# Side-chain substitutions in a minibinder against a DUF3489 protein

The starting design was a 79-residue minibinder of three helices, modelled with its second and third helices lying against a DUF3489 domain-containing protein from Hyphomicrobiales. Every structure and effect on binding described here was computed rather than measured.

Target sequence: MGKKPTKPTKPRIVRRSAPRAAKKVPALQSKTTKQDQVLALLRRQDGASIDEIVAATDWQPHSARGFLSGAVKKRLGIDVISEKGEDGIRRYHVAALKS

Starting binder sequence: SEELKREVVSEIYERSYDIFEEYARMPPSGEAFAYFFERLNRIANRVFDKYADRIKDEDDFEDIWRRVLERFDRELARR

On binder helix 2, G30 made a backbone hydrogen bond to target Q35, A34 rested against T33 and Q35, and E38 against K34. Binder F33 covered target F67, A71 and R75, while F37 met the aromatic pair W59 and F67. Further along, binder N41 hydrogen-bonded to target S63, and F48 lay against H62.

On helix 3, binder E58 formed a salt bridge with target R65, E62 leaned on the same arginine, and F61 touched H62. Binder W65 hydrogen-bonded to target H62 and lay across H62, S63 and G66, while L69 covered G70. Target R75 received a salt bridge from binder D73 and a hydrogen bond from Y23 of helix 1. This design was the first lead, and each variant was built on and compared with the current lead.

Variant 1. N45P, in helix 2, was expected to leave affinity about the same. The asparagine had only grazed target Q60, H62 and S63. Proline settled against Q60, and binder N41 gained contact with target W59. Proline lacks the backbone NH that a helix uses for hydrogen bonding, so the added packing may have offset some strain. The substitution was not kept.

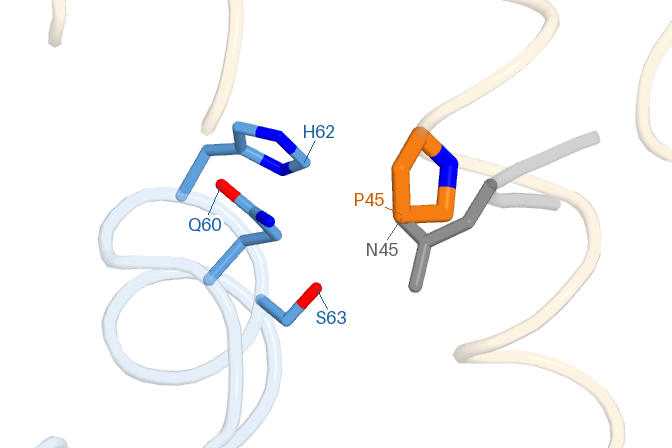
N45P beside target Q60, H62 and S63, with the old side chain in gray, the new one in orange and target residues in blue. In every panel, a dashed line is a polar contact in that particular model; only those that persist from model to model count as bonds in the text.

Variant 2. E58L, at the start of helix 3, was expected to enhance affinity. Glutamate's salt bridge with target R65 gave way to leucine packing against H62 and R65. Elsewhere, binder N45 gained a hydrogen bond to target H62, and binder F33 lost contact with target F67. Covering a histidine ring and the hydrocarbon stem of an arginine was plausibly worth more than an ion pair competing with water. This variant became the current lead.

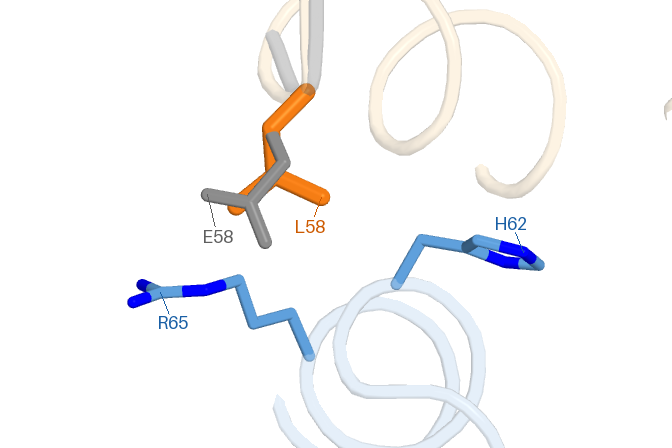
E58L with target H62 and R65, the old binder laid onto the new pose.

Variant 3. With S10D, in helix 1, predicted affinity fell sharply. The serine had no lasting contact with the target, yet the variant could not be placed reliably on it. The contacts did not explain this, although aspartate, a charged residue and a poor helix former, may have unsettled the binder itself. S10 was retained.

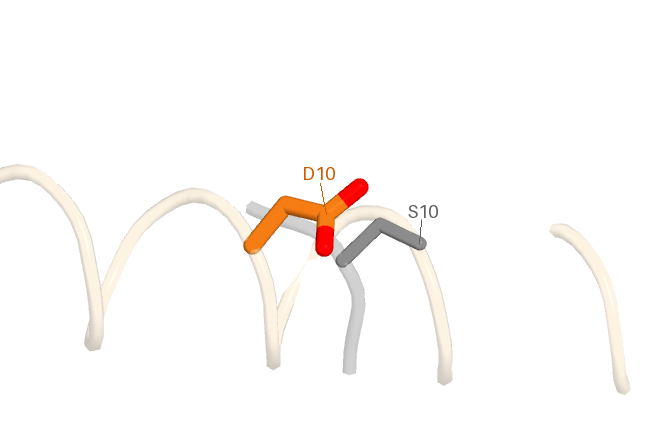
S10D, with no target residue close enough to be drawn.

Variant 4. A44V, in helix 2, was expected to enhance affinity and was carried forward. Alanine had made no consistent target contact, and valine merely brushed target H62. So light a touch was a thin explanation, and the larger nonpolar side chain may also have firmed the binder's packing beside the interface.

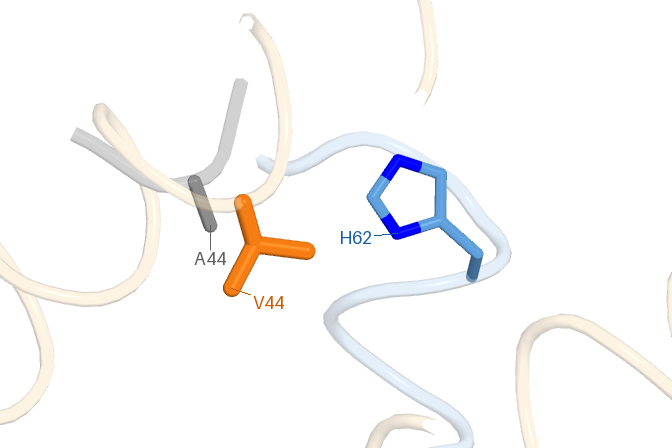
A44V beside target H62.

Variant 5. E38K, N45A and F48L, all in helix 2, were together expected to reduce affinity greatly. In the current lead, binder E38 lay against target K34 and hydrogen-bonded to W59, while binder N45 and F48 engaged target H62 by a hydrogen bond and by packing, respectively. The variant gave no dependable binding arrangement. Lysine could have repelled target K34, and alanine could not supply the side-chain hydrogen bond, but no single cause was isolated. All three were discarded.

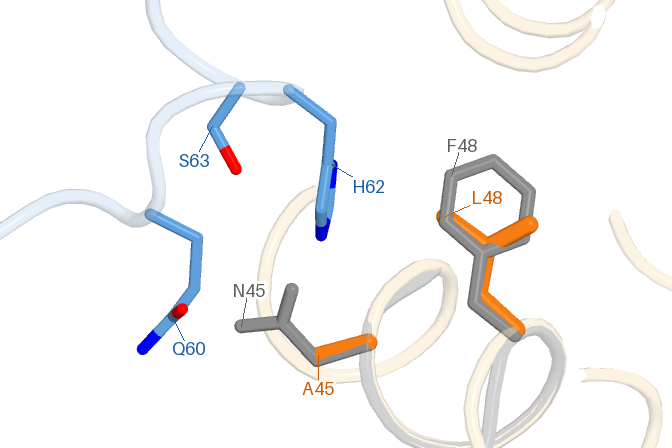
N45A and F48L near target Q60, H62 and S63, with the variant laid onto the earlier design's pose.

Variant 6. L58W, in helix 3, brought a large drop in expected affinity. Leucine had contacted target H62 and R65, whereas tryptophan lay against P61 and H62 and no longer engaged R65. The broad, rigid indole probably fitted this spot less well than a compact aliphatic group. Leucine stayed.

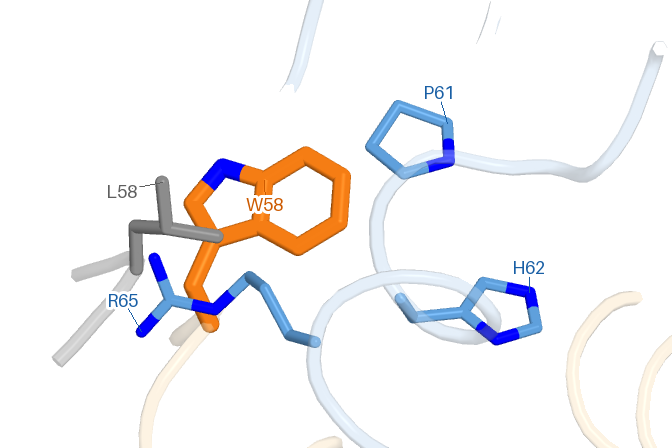
L58W with target P61, H62 and R65.

Variant 7. F37S in helix 2, with E62T and L76H in helix 3, was expected to reduce affinity severely. Binder F37 had covered target W59 and F67, and binder E62 had touched R65 and S69, hydrogen-bonding to the latter. Binder L76 had no regular partner on the target. No reliable complex emerged, perhaps because an aromatic contact and a polar one were disturbed at once. The current lead was unchanged.

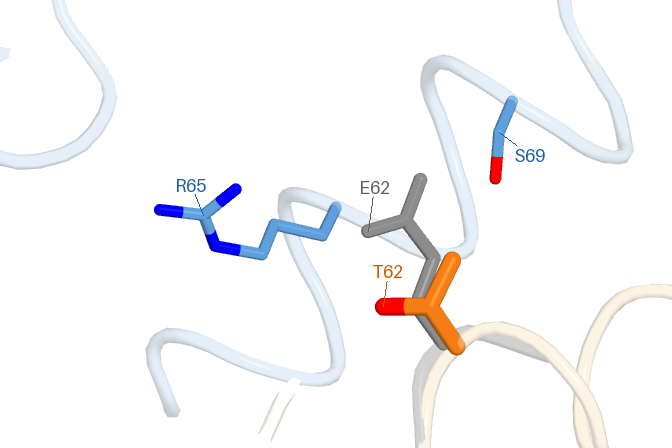
E62T near target R65 and S69, with the variant laid onto the earlier design's pose.

Variant 8. R66K, in helix 3, was expected to enhance affinity. Arginine had only skimmed target S69 and G70, while lysine rested against S69. Both carry a positive charge, so the benefit probably came from shape, with the slimmer lysine fitting more closely along the target helix. K66 joined the current lead.

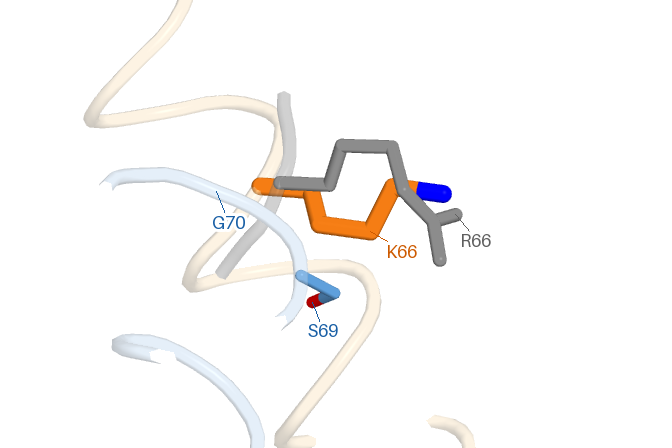
R66K with target S69 and G70.

Variant 9. E3A in helix 1, D57S in the loop before helix 3, and F61M within helix 3 together raised the expected affinity. Positions 3 and 57 had no persistent target contact before or after, and methionine took over phenylalanine's packing against target H62. A flexible side chain may have suited that crowded spot, but the contacts did not reveal which substitution helped. All three were carried forward.

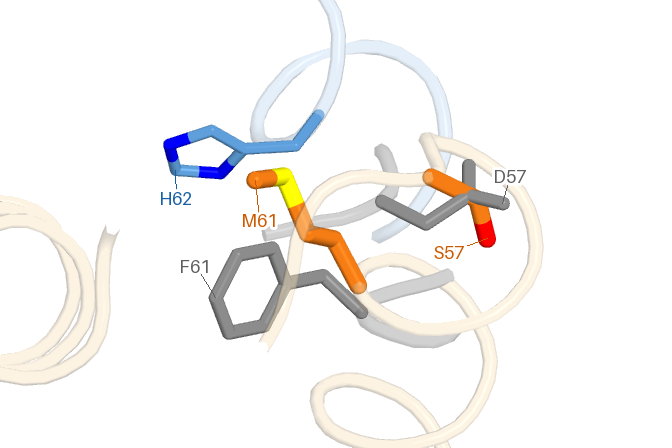
F61M and D57S, shown with target H62.

Variant 10. M26S, in the loop between helices 1 and 2, made no appreciable difference to predicted affinity. Neither side chain held a contact with the target, which probably explained why a small polar residue could replace a long nonpolar one. The current lead kept M26.

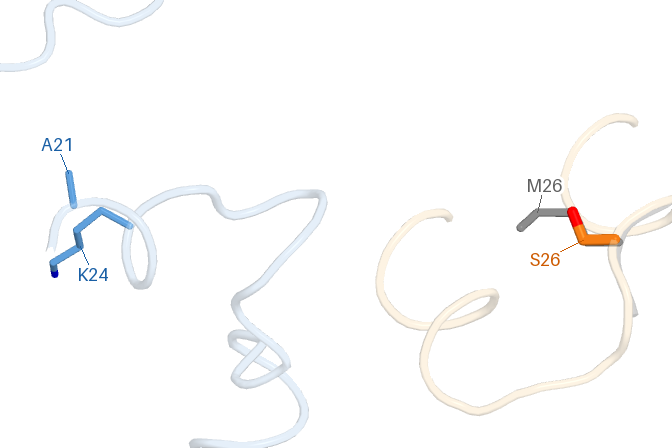
M26S, shown with target A21 and K24.

Variant 11. E62R, in helix 3, was expected to reduce affinity greatly. In the current lead, this glutamate lay against target R65 and S69, forming a salt bridge with the first and a hydrogen bond with the second. Arginine instead put a positive charge beside R65, and the binder shifted. Binder L58 parted from target P61, D59 lost its salt bridge to R65, and K66 left S69. Charge repulsion was the likely origin of this wider disruption, and E62 was retained.

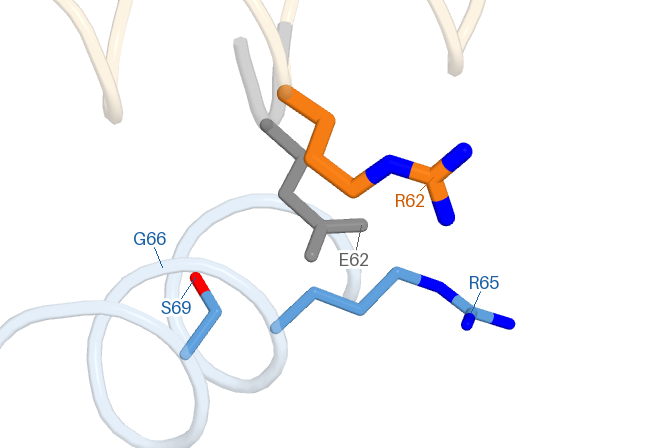
E62R with target R65, G66 and S69.

Variant 12. L58W, now made in a lead carrying M61 and K66, was again expected to reduce affinity steeply. Leucine had spanned target P61, H62 and R65, but tryptophan reached only P61 and H62. The same result in two backgrounds suggested a poor fit of the indole itself, and leucine remained.

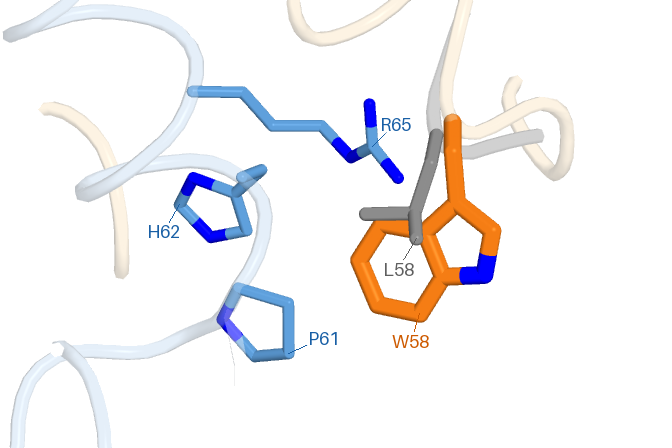
L58W beside target P61, H62 and R65.

Variant 13. S10D in helix 1, with L58E and K66E in helix 3, lowered predicted affinity by a wide margin. D10 stayed clear of the target, though this time a complex could be modelled. E58 gave up leucine's packing and only grazed target P61, while E66 kept contact with S69 and added a hydrogen bond to it. The salt bridges from binder D59 and E62 to target R65, and from D73 to R75, all disappeared. Extra acidic residues thus did not ensure better pairing with a basic surface, possibly because they crowded the binder's existing negative charges. None was kept.

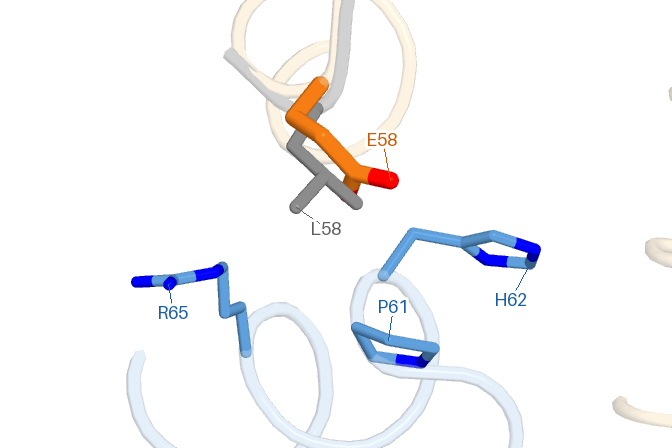
L58E with target P61, H62 and R65.

Variant 14. F37V, in helix 2, was expected to reduce affinity drastically. Phenylalanine had rested on target W59 and F67, and with valine the binder had no well-defined placement. Because this substitution stood alone, it suggested that nonpolar character was not enough and that the site needed the reach and flat face of the ring. F37 stayed.

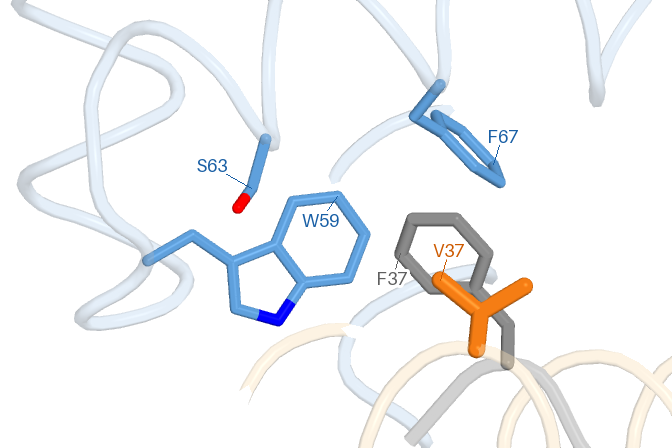
F37V with target W59, S63 and F67.

Variant 15. For A34R, in helix 2, the prediction was a large loss of affinity. Arginine kept alanine's contacts with target T33 and Q35, adding a backbone hydrogen bond to Q35 and a salt bridge with D36. However, the hydrogen bonds from binder G30 to target Q35 and from binder E38 to target W59 were lost. Making room for the long side chain apparently cost more than its new bonds returned, and it was not adopted.

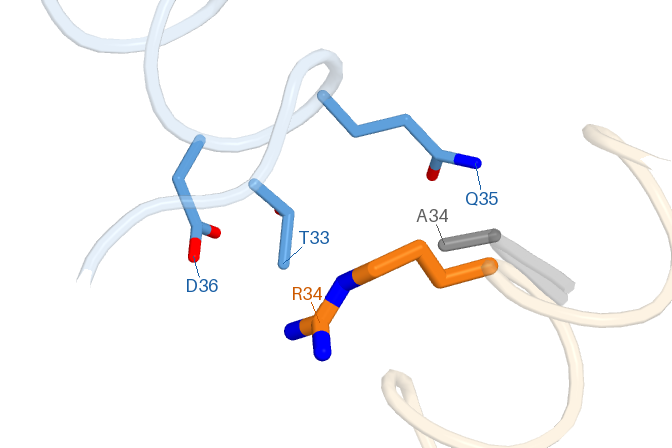
A34R with target T33, Q35 and D36.

Variant 16. A34Y in helix 2, with D73W and L76Y in helix 3, was expected to reduce affinity greatly. Y34 contacted target T33 and K34 in place of T33 and Q35. W73 exchanged the salt bridge with target R75 for packing against A71, K74 and R75 and a hydrogen bond to the G70 backbone. Position 76 still only brushed R75, and binder E70 gained a salt bridge with target K74. Bulk at position 34 or the lost ion pair may have outweighed these additions. The variant was set aside.

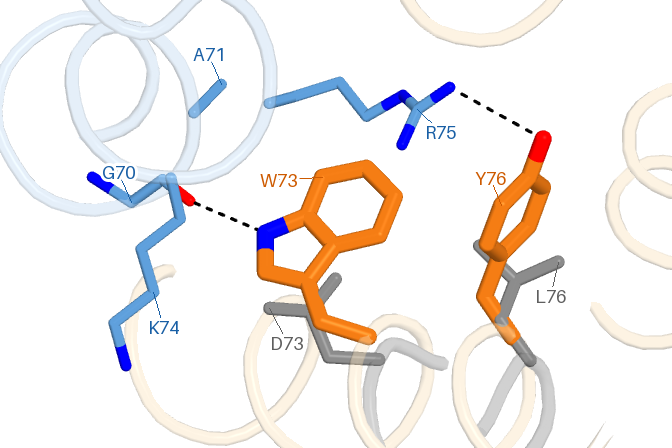
D73W and L76Y with target G70, A71, K74 and R75.

Variant 17. P27D in the first loop, F37Y in helix 2 and D73G in helix 3 together cut expected affinity sharply. P27 had held no target contact, whereas F37 had covered target W59 and F67 and D73 had paired with R75. The variant could not be positioned with confidence. Tyrosine's hydroxyl may have been hard to accommodate, and glycine removed a charge and could have loosened the helix, but these effects were not separated. The current lead stood.

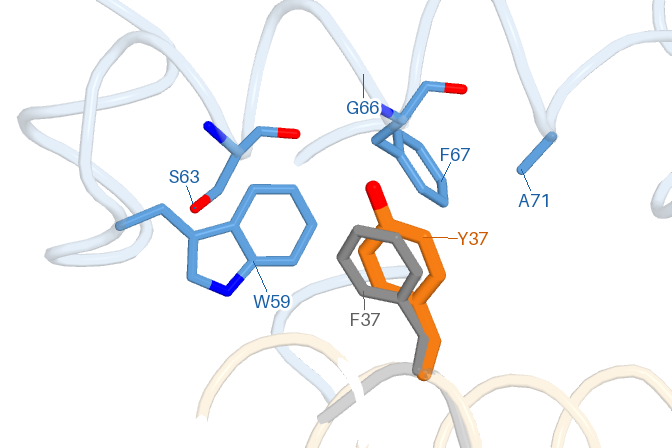
F37Y near target W59, S63, G66, F67 and A71, with the variant laid onto the earlier design's pose.

Variant 18. F48S, in helix 2, was expected to leave affinity essentially unchanged. Phenylalanine had lain against target H62, which serine scarcely reached. The ring may have been dispensable because binder N45, L58, M61 and W65 also surrounded that histidine. The substitution was not kept.

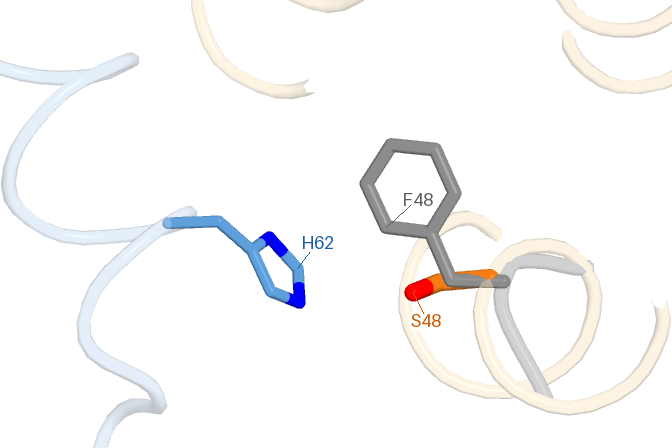
F48S beside target H62.

The best design overall was variant 9, which carried E3A, A44V, D57S, E58L, F61M and R66K. It was predicted to bind far better than the starting design, with a confidently modelled interface.

Final binder sequence: SEALKREVVSEIYERSYDIFEEYARMPPSGEAFAYFFERLNRIVNRVFDKYADRIKSLDDMEDIWKRVLERFDRELARR

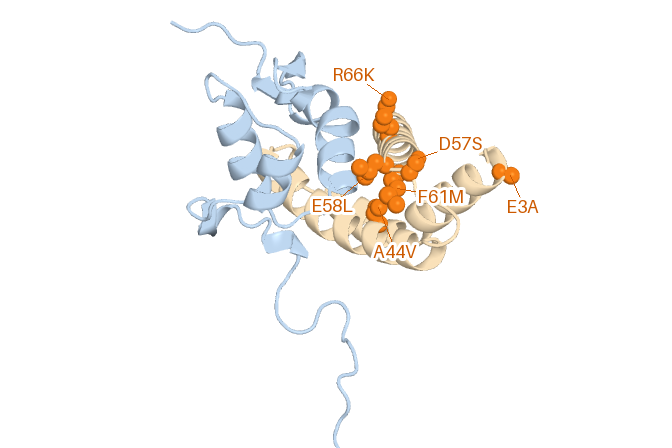
The final complex, with the target in pale blue, the binder in pale orange and side chains that differ from the start as orange spheres.

On helix 2, the predictions favored phenylalanine at position 37 against target W59 and F67, and a small alanine at 34 beside target T33 and Q35. Every variant that altered either fared much worse. Around them, the final design kept F33 against target A71 and R75, and hydrogen bonds from binder G30, E38, N41 and N45 to target Q35, W59, S63 and H62, respectively. Valine was preferred to alanine at 44, while positions 45 and 48, like loop position 26, each tolerated a single substitution.

On helix 3, the predictions favored leucine at 58 against target P61, H62 and R65, glutamate at 62 paired with R65, and lysine at 66 against S69. Binder D59 and D73 supplied further salt bridges to target R65 and R75, and M61 lay against H62, although none of these was tested alone. Binder W65 and L69 covered the target helix at G66 and G70 and were never varied. The changes to avoid, by these predictions, were a smaller side chain at 37, bulk at 34, tryptophan or glutamate at 58, positive charge at 62 and, away from the interface, aspartate at 10.